The binder covered a stretch of helix and its neighboring loops on the orotate/hypoxanthine phosphoribosyltransferase from Kehishuvirus, a surface that mixed small and aliphatic residues with charged ones. All structures were computed, and every effect reported here came from a model's assessment of the predicted interface rather than from a measurement.

Target sequence: MTLNEKIGVILKQHKEGEEFFNALDFMIKGDRSILEDFLSFFMNDAGKKLNLGDTGLIVSGGFGNAIMTMYGDRLTETFKEVIVTNGGIRLGNEALIFKDKLLCRNWIFIDDSYYLGRTRAGISVALRKIRPDASIFETYVIYDGSMGRADKVKSMYRYNR

Starting minibinder: MKIKITHEKLKKKLEEKGYDVEILDENVPPELELDEDEGEITITVLEEMGVLHVVVEQGDKLNVFAFELKN

Structure prediction before any mutation:
């Protein structure tokens, strides 16, 4: 079953919202072929545009923990700096980033999905608070639900409704 | 003193500043309660492709509210 077919099944079962994104996250974490394809997708695209050895990688909490568990050695060998955020923007109870210094100006943000952009916006503010010239050069997600309301987001699947 | 920050209150403040906005999802995030005595509250507004992100910070706490820009 292709990624598009799997997403189609979830869309039939859930209205777009928290339930849909939770189901999407569960499916992605359970399917290593999707994660392998995603790694190839974002590293190939980003590697064409940046020297990854001088680039930071930042990942959202729960998805980031899964990625680092499975691919952390490969990612830390590829990127100058890798950060997994300590919490979700949704809750906002702790610092997203526990660091006094950032080594990189250019950052790649990866996540399972992009919808309202709240996570990227929060990460951008958090990065600049530590290093004012830091920025997210590109965002890579598996599923883009922004409906064209975002710049610099690339995805394996985009919702076109 | 405790204060409550909601999409409706932020929308009203944005409109006072000349923005014409609508709430994209009133449940994400839900109502935010902060204690003014726990430090300075900072609000940053970011705009991208017709979406406004209102970033509310106090110390290490960070919450982001999203609005659709109508103008």
């Amino acid at each position: 079953m292709t990624l598009n077919e799997k997403i189609g099944v979830i869309l039939k079962q859930h209205k777009e919202g928290e339930e849909f994104f939770n189901a999407l996250d569960f499916m992605i974490k359970g399917d290593r072929s999707i994660l392998e394809d995603f790694l190839s997708f974002f590293m190939n695209d980003a590697g064409k545009k940046l020297n990854l050895g001088d680039t930071g990688l930042i990942v959202s909490g729960g998805f980031g923990n899964a990625i680092m568990t499975m691919y952390g050695d490969r990612l830390t060998e590829t990127f100058k700096e890798v950060i997994v955020t300590n919490g979700g923007i949704r809750l906002g109870n702790e610092a997203l980033i526990f660091k006094d210094k950032l080594l990189c100006r250019n950052w790649i943000f990866i996540d399972d999905s992009y919808y309202l952009g709240r996570t990227r916006a929060g990460i951008s503010v958090a990065l600049r608070k530590i290093r004012p010239d830091a920025s997210i050069f590109e965002t890579y997600v598996i599923y883009d639900g922004s409906m064209g309301r975002a710049d610099k987001v690339k995805s394996m699947y985009r919702y076109n409704r | 003193m405790k204060i409550k920050i909601t999409h409706e209150k932020l929308k009203k403040k944005l409109e006072e500043k000349g923005y014409d906005v609508e709430i994209l999802d009133e449940n994400v995030p839900p109502e935010l309660e902060l204690d003014e005595d726990e430090g300075e509250i900072t609000i940053t507004v970011l705009e991208e492709m017709g979406v406004l992100h209102v970033v509310v910070e106090q110390g290490d706490k960070l919450n982001v509210f999203a609005f659709e820009l109508k103008n």

Residues named below belong to the binder if numbered up to 71, and otherwise to the target. Each mutant was built on the reference, the best design so far.

The first mutant combined E57D and V64M on two binder strands. Glu57 had formed a salt bridge with Lys129, and Val64 had packed against Ile89 and Arg118. The pair was predicted to be very unfavorable for binding. No reliable pose emerged; the longer methionine may have crowded the interface, but the substitutions were not separated.

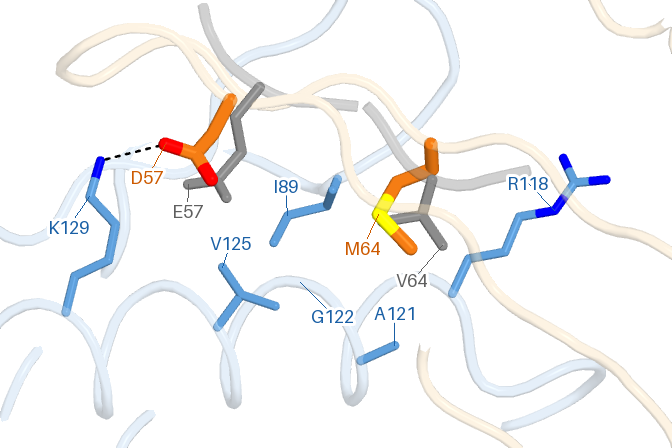
V64M and E57D near target Ile89, Arg118 and Lys129, with old side chains gray, new ones orange and target residues blue. These views use one predicted model apiece and draw its polar contacts as dashes; the description keeps to bonds found in a majority of the models.

D25H, E48K, G59L and L62M came next. Asp25 had grazed Leu116, Glu48 had paired with Arg120 beside Asp151, the Gly59 backbone had hydrogen-bonded to Lys129, and Leu62 had touched Leu96 and Gly122. The set was notable for severely impairing predicted binding. The binder could not be placed with confidence, perhaps partly because Lys48 would face the like charge of Arg120.

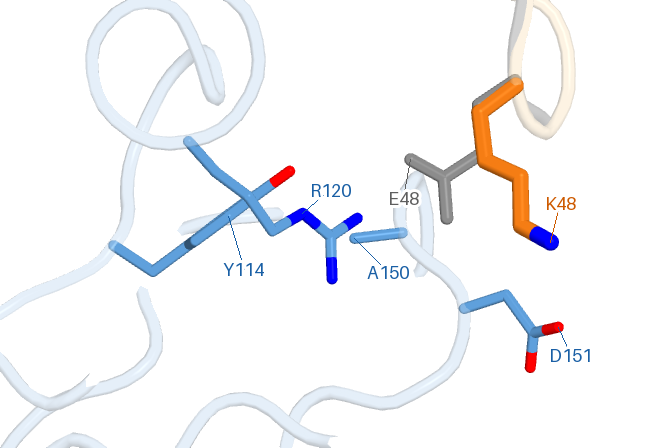
E48K laid onto the reference pose, near target Arg120 and Asp151.

H53K and L62F replaced that same leucine and a strand histidine that had hydrogen-bonded to the Leu116 backbone and packed on Gly117, Arg118 and Ala121. There was reason to expect binding to be neither stronger nor weaker, and the reference stayed. Lys53 kept only Gly117 and Ala121, Phe62 lay against Ile89, Glu94 and Leu96, and Glu26 gained a salt bridge with Arg118. Gains may have offset losses.

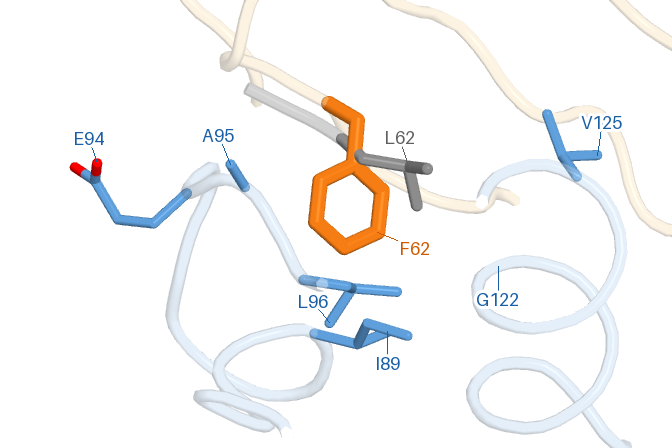
L62F near target Ile89, Glu94 and Leu96.

V28I was paired with E57D. Loop residue Val28 had rested on Arg118, while Glu57 had bridged to Lys129. In the model, the pair seemed favorable to binding, and this mutant became the reference. Ile28 kept the packing and added a backbone hydrogen bond to Arg118, a plausible source of the gain. Asp57 still reached Lys129, which cast suspicion on V64M in the first mutant.

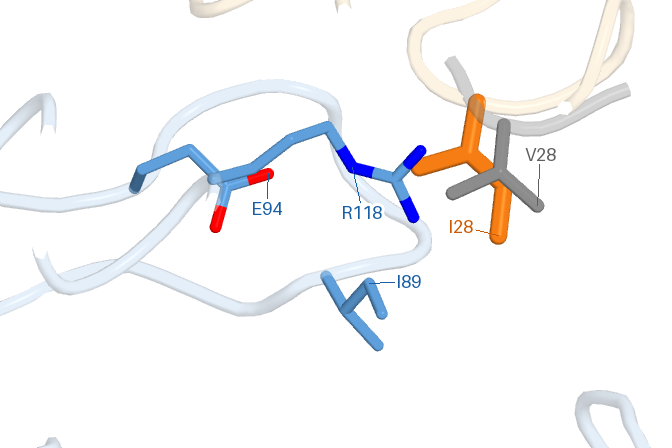
V28I near target Ile89, Glu94 and Arg118.

I28E, M49D, D57E and N63Y were assessed together. Ile28 had held Arg118, loop residue Met49 had lain across Arg149, Ala150 and Asp151, Asp57 had paired with Lys129, and Asn63 had touched Gly92. The binder was predicted to underperform the reference. The bonds to Arg118 and Lys129 survived, but Asp49 and Glu48 both lost contact with Asp151, possibly because the added acid repelled it.

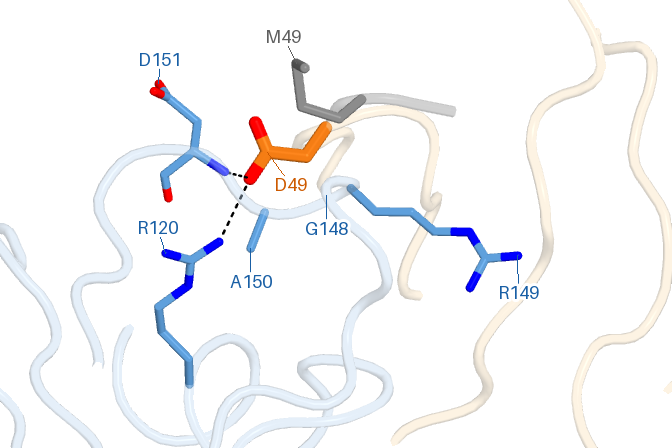
M49D near target Arg149, Ala150 and Asp151.

The next mutant carried L24S, P30E, L46M and H53Q. Leu24 had packed on Leu116, Pro30 had brushed Gly92, Leu46 had covered Ala121, and His53 had bonded to the Leu116 backbone. The combination was computed to be highly unfavorable for binding. It gave no dependable pose, and disturbing several contacts around Leu116 and Ala121 at once may have been too much.

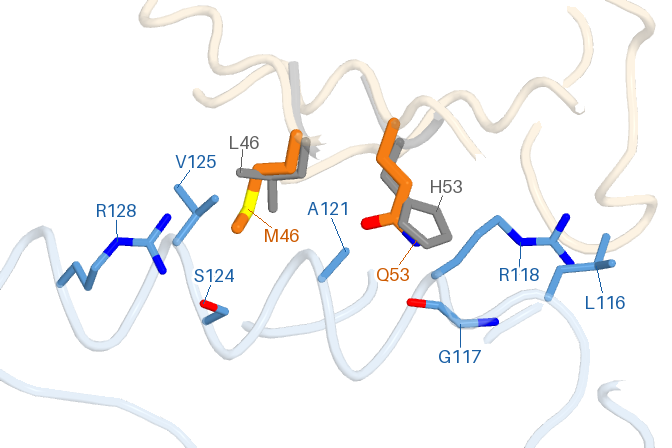
H53Q and L46M laid onto the reference pose, near target Leu116, Arg118 and Ala121.

L24A, I28F, E48T and N63S followed. Leu24 had touched Leu116, Ile28 Arg118 and Asn63 Gly92, while Glu48 had bridged to Arg120 close to the like charge of Asp151. The mutant merited a look because it improved predicted binding, and it became the reference. Ala24 still met Leu116, Phe28 kept the backbone bond to Arg118, and Ser63 made no lasting contact. Thr48 only skimmed the target, so relief of repulsion may have outweighed the lost salt bridge, though no substitution could be credited alone.

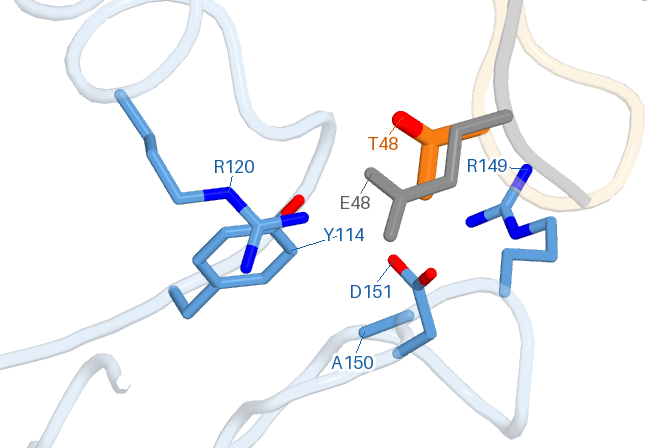
E48T near target Arg120, Arg149 and Asp151.

D25S, P29L, K61P and L62F altered a loop and a strand. Asp25 and Pro29 had grazed Arg118, Lys61 had grazed Leu96, and Leu62 now sat on Ala95. There was reason to expect much weaker binding. No credible pose was found. Phe62 had been tolerated earlier, so a likelier cause was Pro61, since proline lacks the backbone NH used in strand pairing.

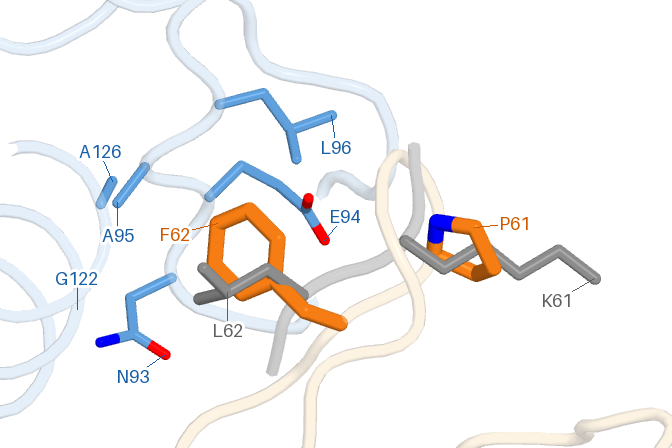
L62F and K61P laid onto the reference pose, near target Ala95 and Leu96.

In F28I, L46Q, A66G and E68D, the old residues had bonded to Arg118 (Phe28), packed on Ala121 (Leu46), packed on Leu116 and Arg118 (Ala66), and paired with Arg149 (Glu68). Placed in the reference, these seemed very unfavorable to modelled binding. Asp68 kept the salt bridge and Gln46 hydrogen-bonded to Arg128, but Ile28 and Gly66 hardly reached Arg118, and Val55 left Ala121. Lost nonpolar packing probably contributed.

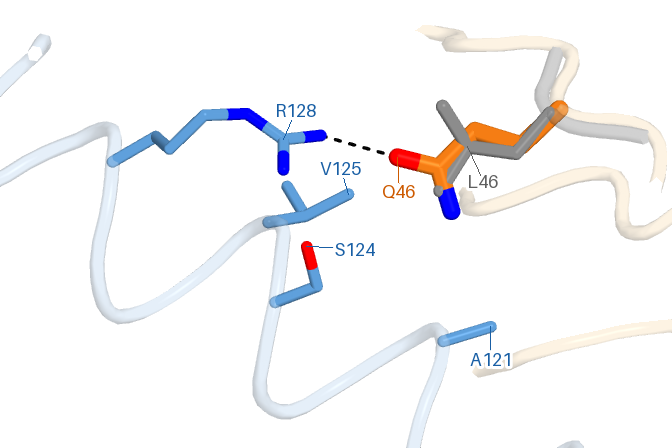
L46Q near target Ala121 and Arg128.

A24F, F28P, T48L and K61R were then assessed. Ala24 had touched Leu116 and Phe28 had bonded to Arg118, while Thr48 and Lys61 had made only glancing contacts. The binder fell far short of the reference in the prediction. Leu48 met Asp151 and Arg61 met Glu94, but neither Phe24 nor Pro28 stayed on the target, suggesting that their loop had lost its fit.

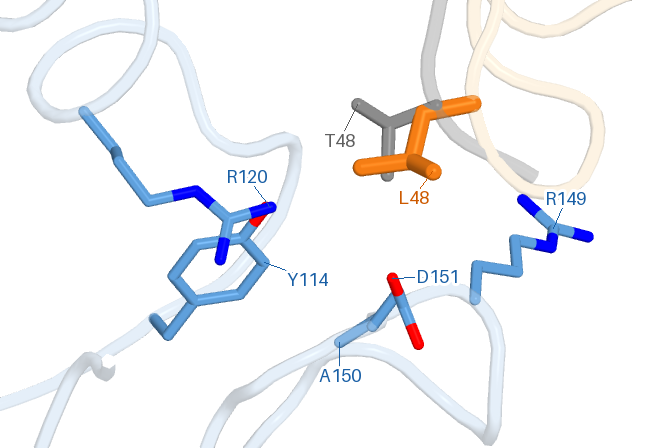
T48L near target Arg120, Arg149 and Asp151.

Another mutant joined D25M, P30Y, H53K and A66Q. Asp25 had been peripheral and Pro30 had lacked a stable contact, whereas His53 and Ala66 had both engaged Leu116 and Arg118. The set was predicted to be strongly unfavorable for binding. The pose became uncertain. Lys53 had been accommodated before, which hinted that Gln66 was too bulky or that the loop substitutions mattered.

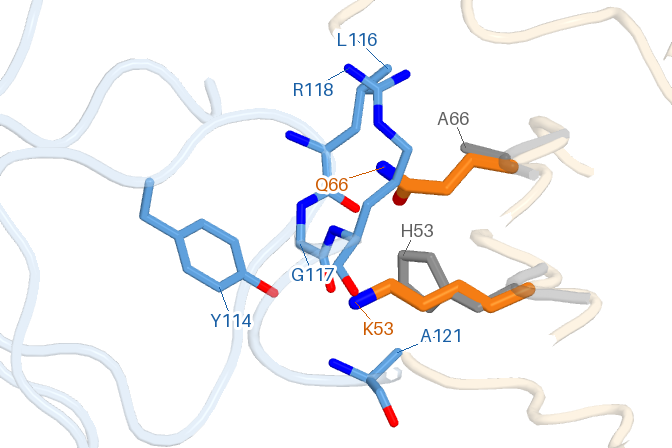
H53K and A66Q laid onto the reference pose, near target Leu116 and Arg118.

L62F and E68P replaced the leucine on Ala95 and the glutamate paired with Arg149. The pair was of interest because it sharply impaired computed binding. Phe62 packed on Ala95 and Gly122 and made a backbone hydrogen bond with Gly92, while Pro68 merely touched Arg149 and Val55 left Ala121. The missing salt bridge or a proline-distorted strand was a likely cause.

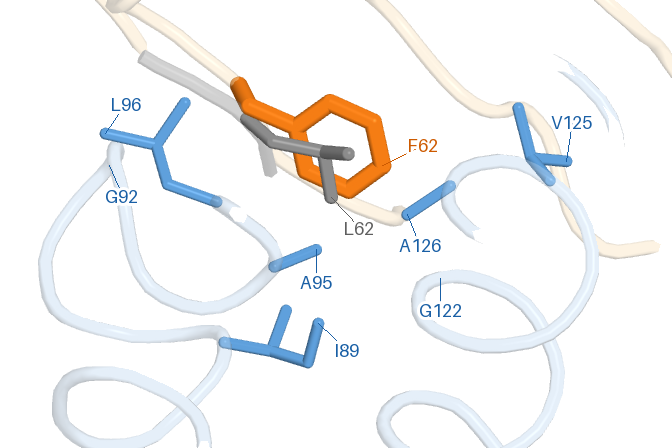
L62F near target Gly92, Ala95 and Gly122.

L62R and V64I changed strand neighbors that had packed on Ala95 and Arg118, respectively. Binding was expected to be far weaker. The model settled on no pose; a charge at a nonpolar contact, extra bulk against Arg118, or both could have been responsible.

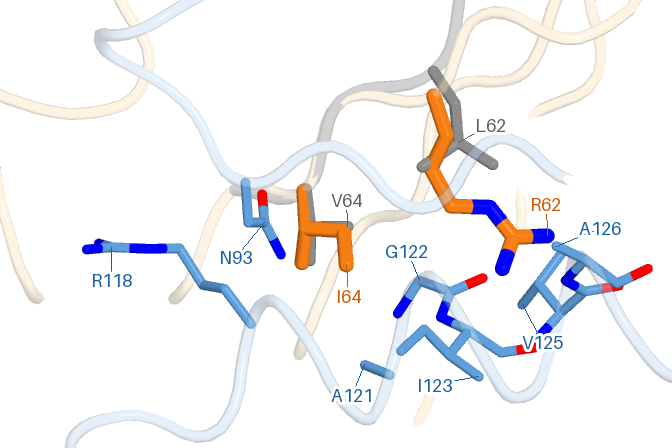
L62R and V64I laid onto the reference pose, near target Arg118, Gly122 and Val125.

F28Y and P29E changed the loop where the Phe28 backbone had bonded to Arg118 and Pro29 had brushed it. The pair seemed unfavorable to predicted binding. Tyr28 hydrogen-bonded to the Leu91 backbone and packed on Gly92 and Arg118, but the backbone bond to Arg118 was gone and Glu29 found no steady partner. The new contacts apparently did not compensate.

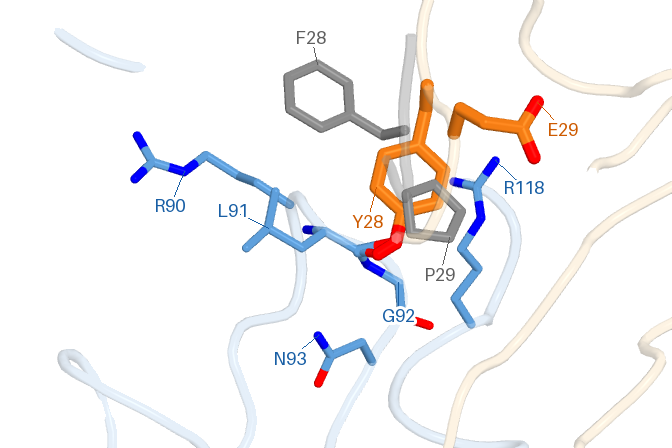
F28Y and P29E near target Leu91, Gly92 and Arg118.

P29Q, M49L, K61L and E68D were assessed as a group. Pro29 and Lys61 had been marginal contacts, Met49 had spanned Arg149 to Asp151, and Glu68 had paired with Arg149. The binder was computed to underperform the reference by a wide margin. Asp68 kept its bridge and Leu61 touched Gly92, but Gln29 drifted off, Leu49 reached only Arg149, and Phe28 lost its backbone bond. Reduced coverage of both regions may explain the drop.

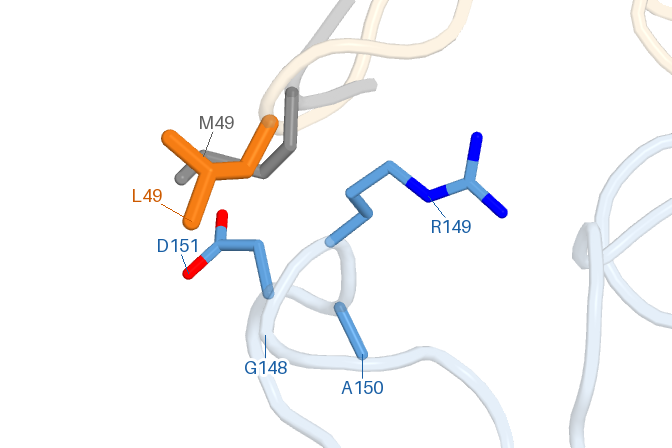
M49L near target Arg149, Ala150 and Asp151.

M49H, D60E, L62I and V64Q replaced the methionine across Arg149 to Asp151, an aspartate grazing Leu96, and the residues packed on Ala95 and Arg118. They were predicted to be very unfavorable for binding. With no trustworthy pose, contacts could not explain the result, although this was again a mutant that had lost Val64.

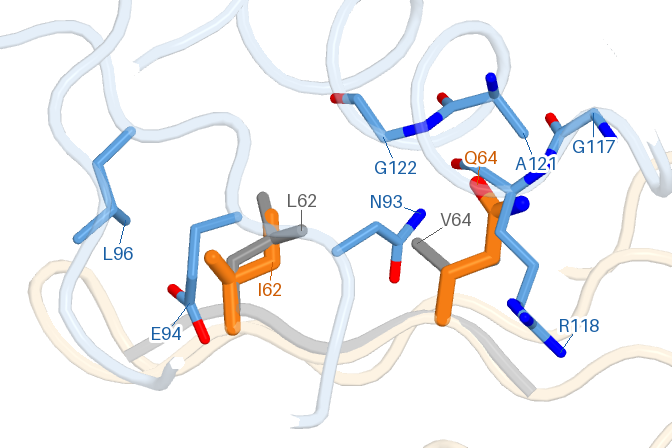
V64Q and L62I laid onto the reference pose, near target Leu96, Arg118 and Gly122.

The best design overall carried L24A, V28F, E48T, E57D and N63S relative to the start, and had a confidently modelled interface with better predicted binding.

Final sequence: MKIKITHEKLKKKLEEKGYDVEIADENFPPELELDEDEGEITITVLETMGVLHVVVDQGDKLSVFAFELKN

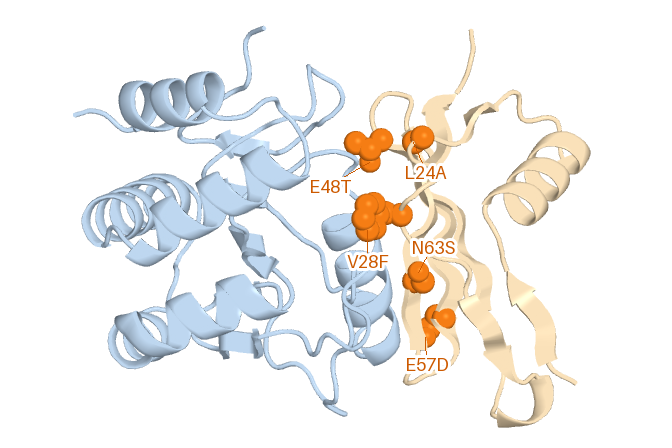
The final complex, with the target pale blue, the binder pale orange and side chains that differ from the start as orange spheres.

The predictions favored a binder with compact nonpolar side chains against Leu116 and Arg118 (Ala24, Val64, Ala66) and aliphatic ones over Ala121 and Val125 (Leu46, Val55). His53 and the backbone of Phe28 supplied hydrogen bonds to Leu116 and Arg118, although lysine at 53 was tolerated once. At the edges, the favored design kept a hydrophobic residue at 62, acids at 57 and 68 for Lys129 and Arg149, methionine at 49 across Arg149 to Asp151, and a small neutral residue at 48. The predictions argued against larger residues at 64, replacing Ala66 or Met49, proline in the contacting strands, and disrupting the loop around 28. Because substitutions always came in groups, each of these preferences remained an inference.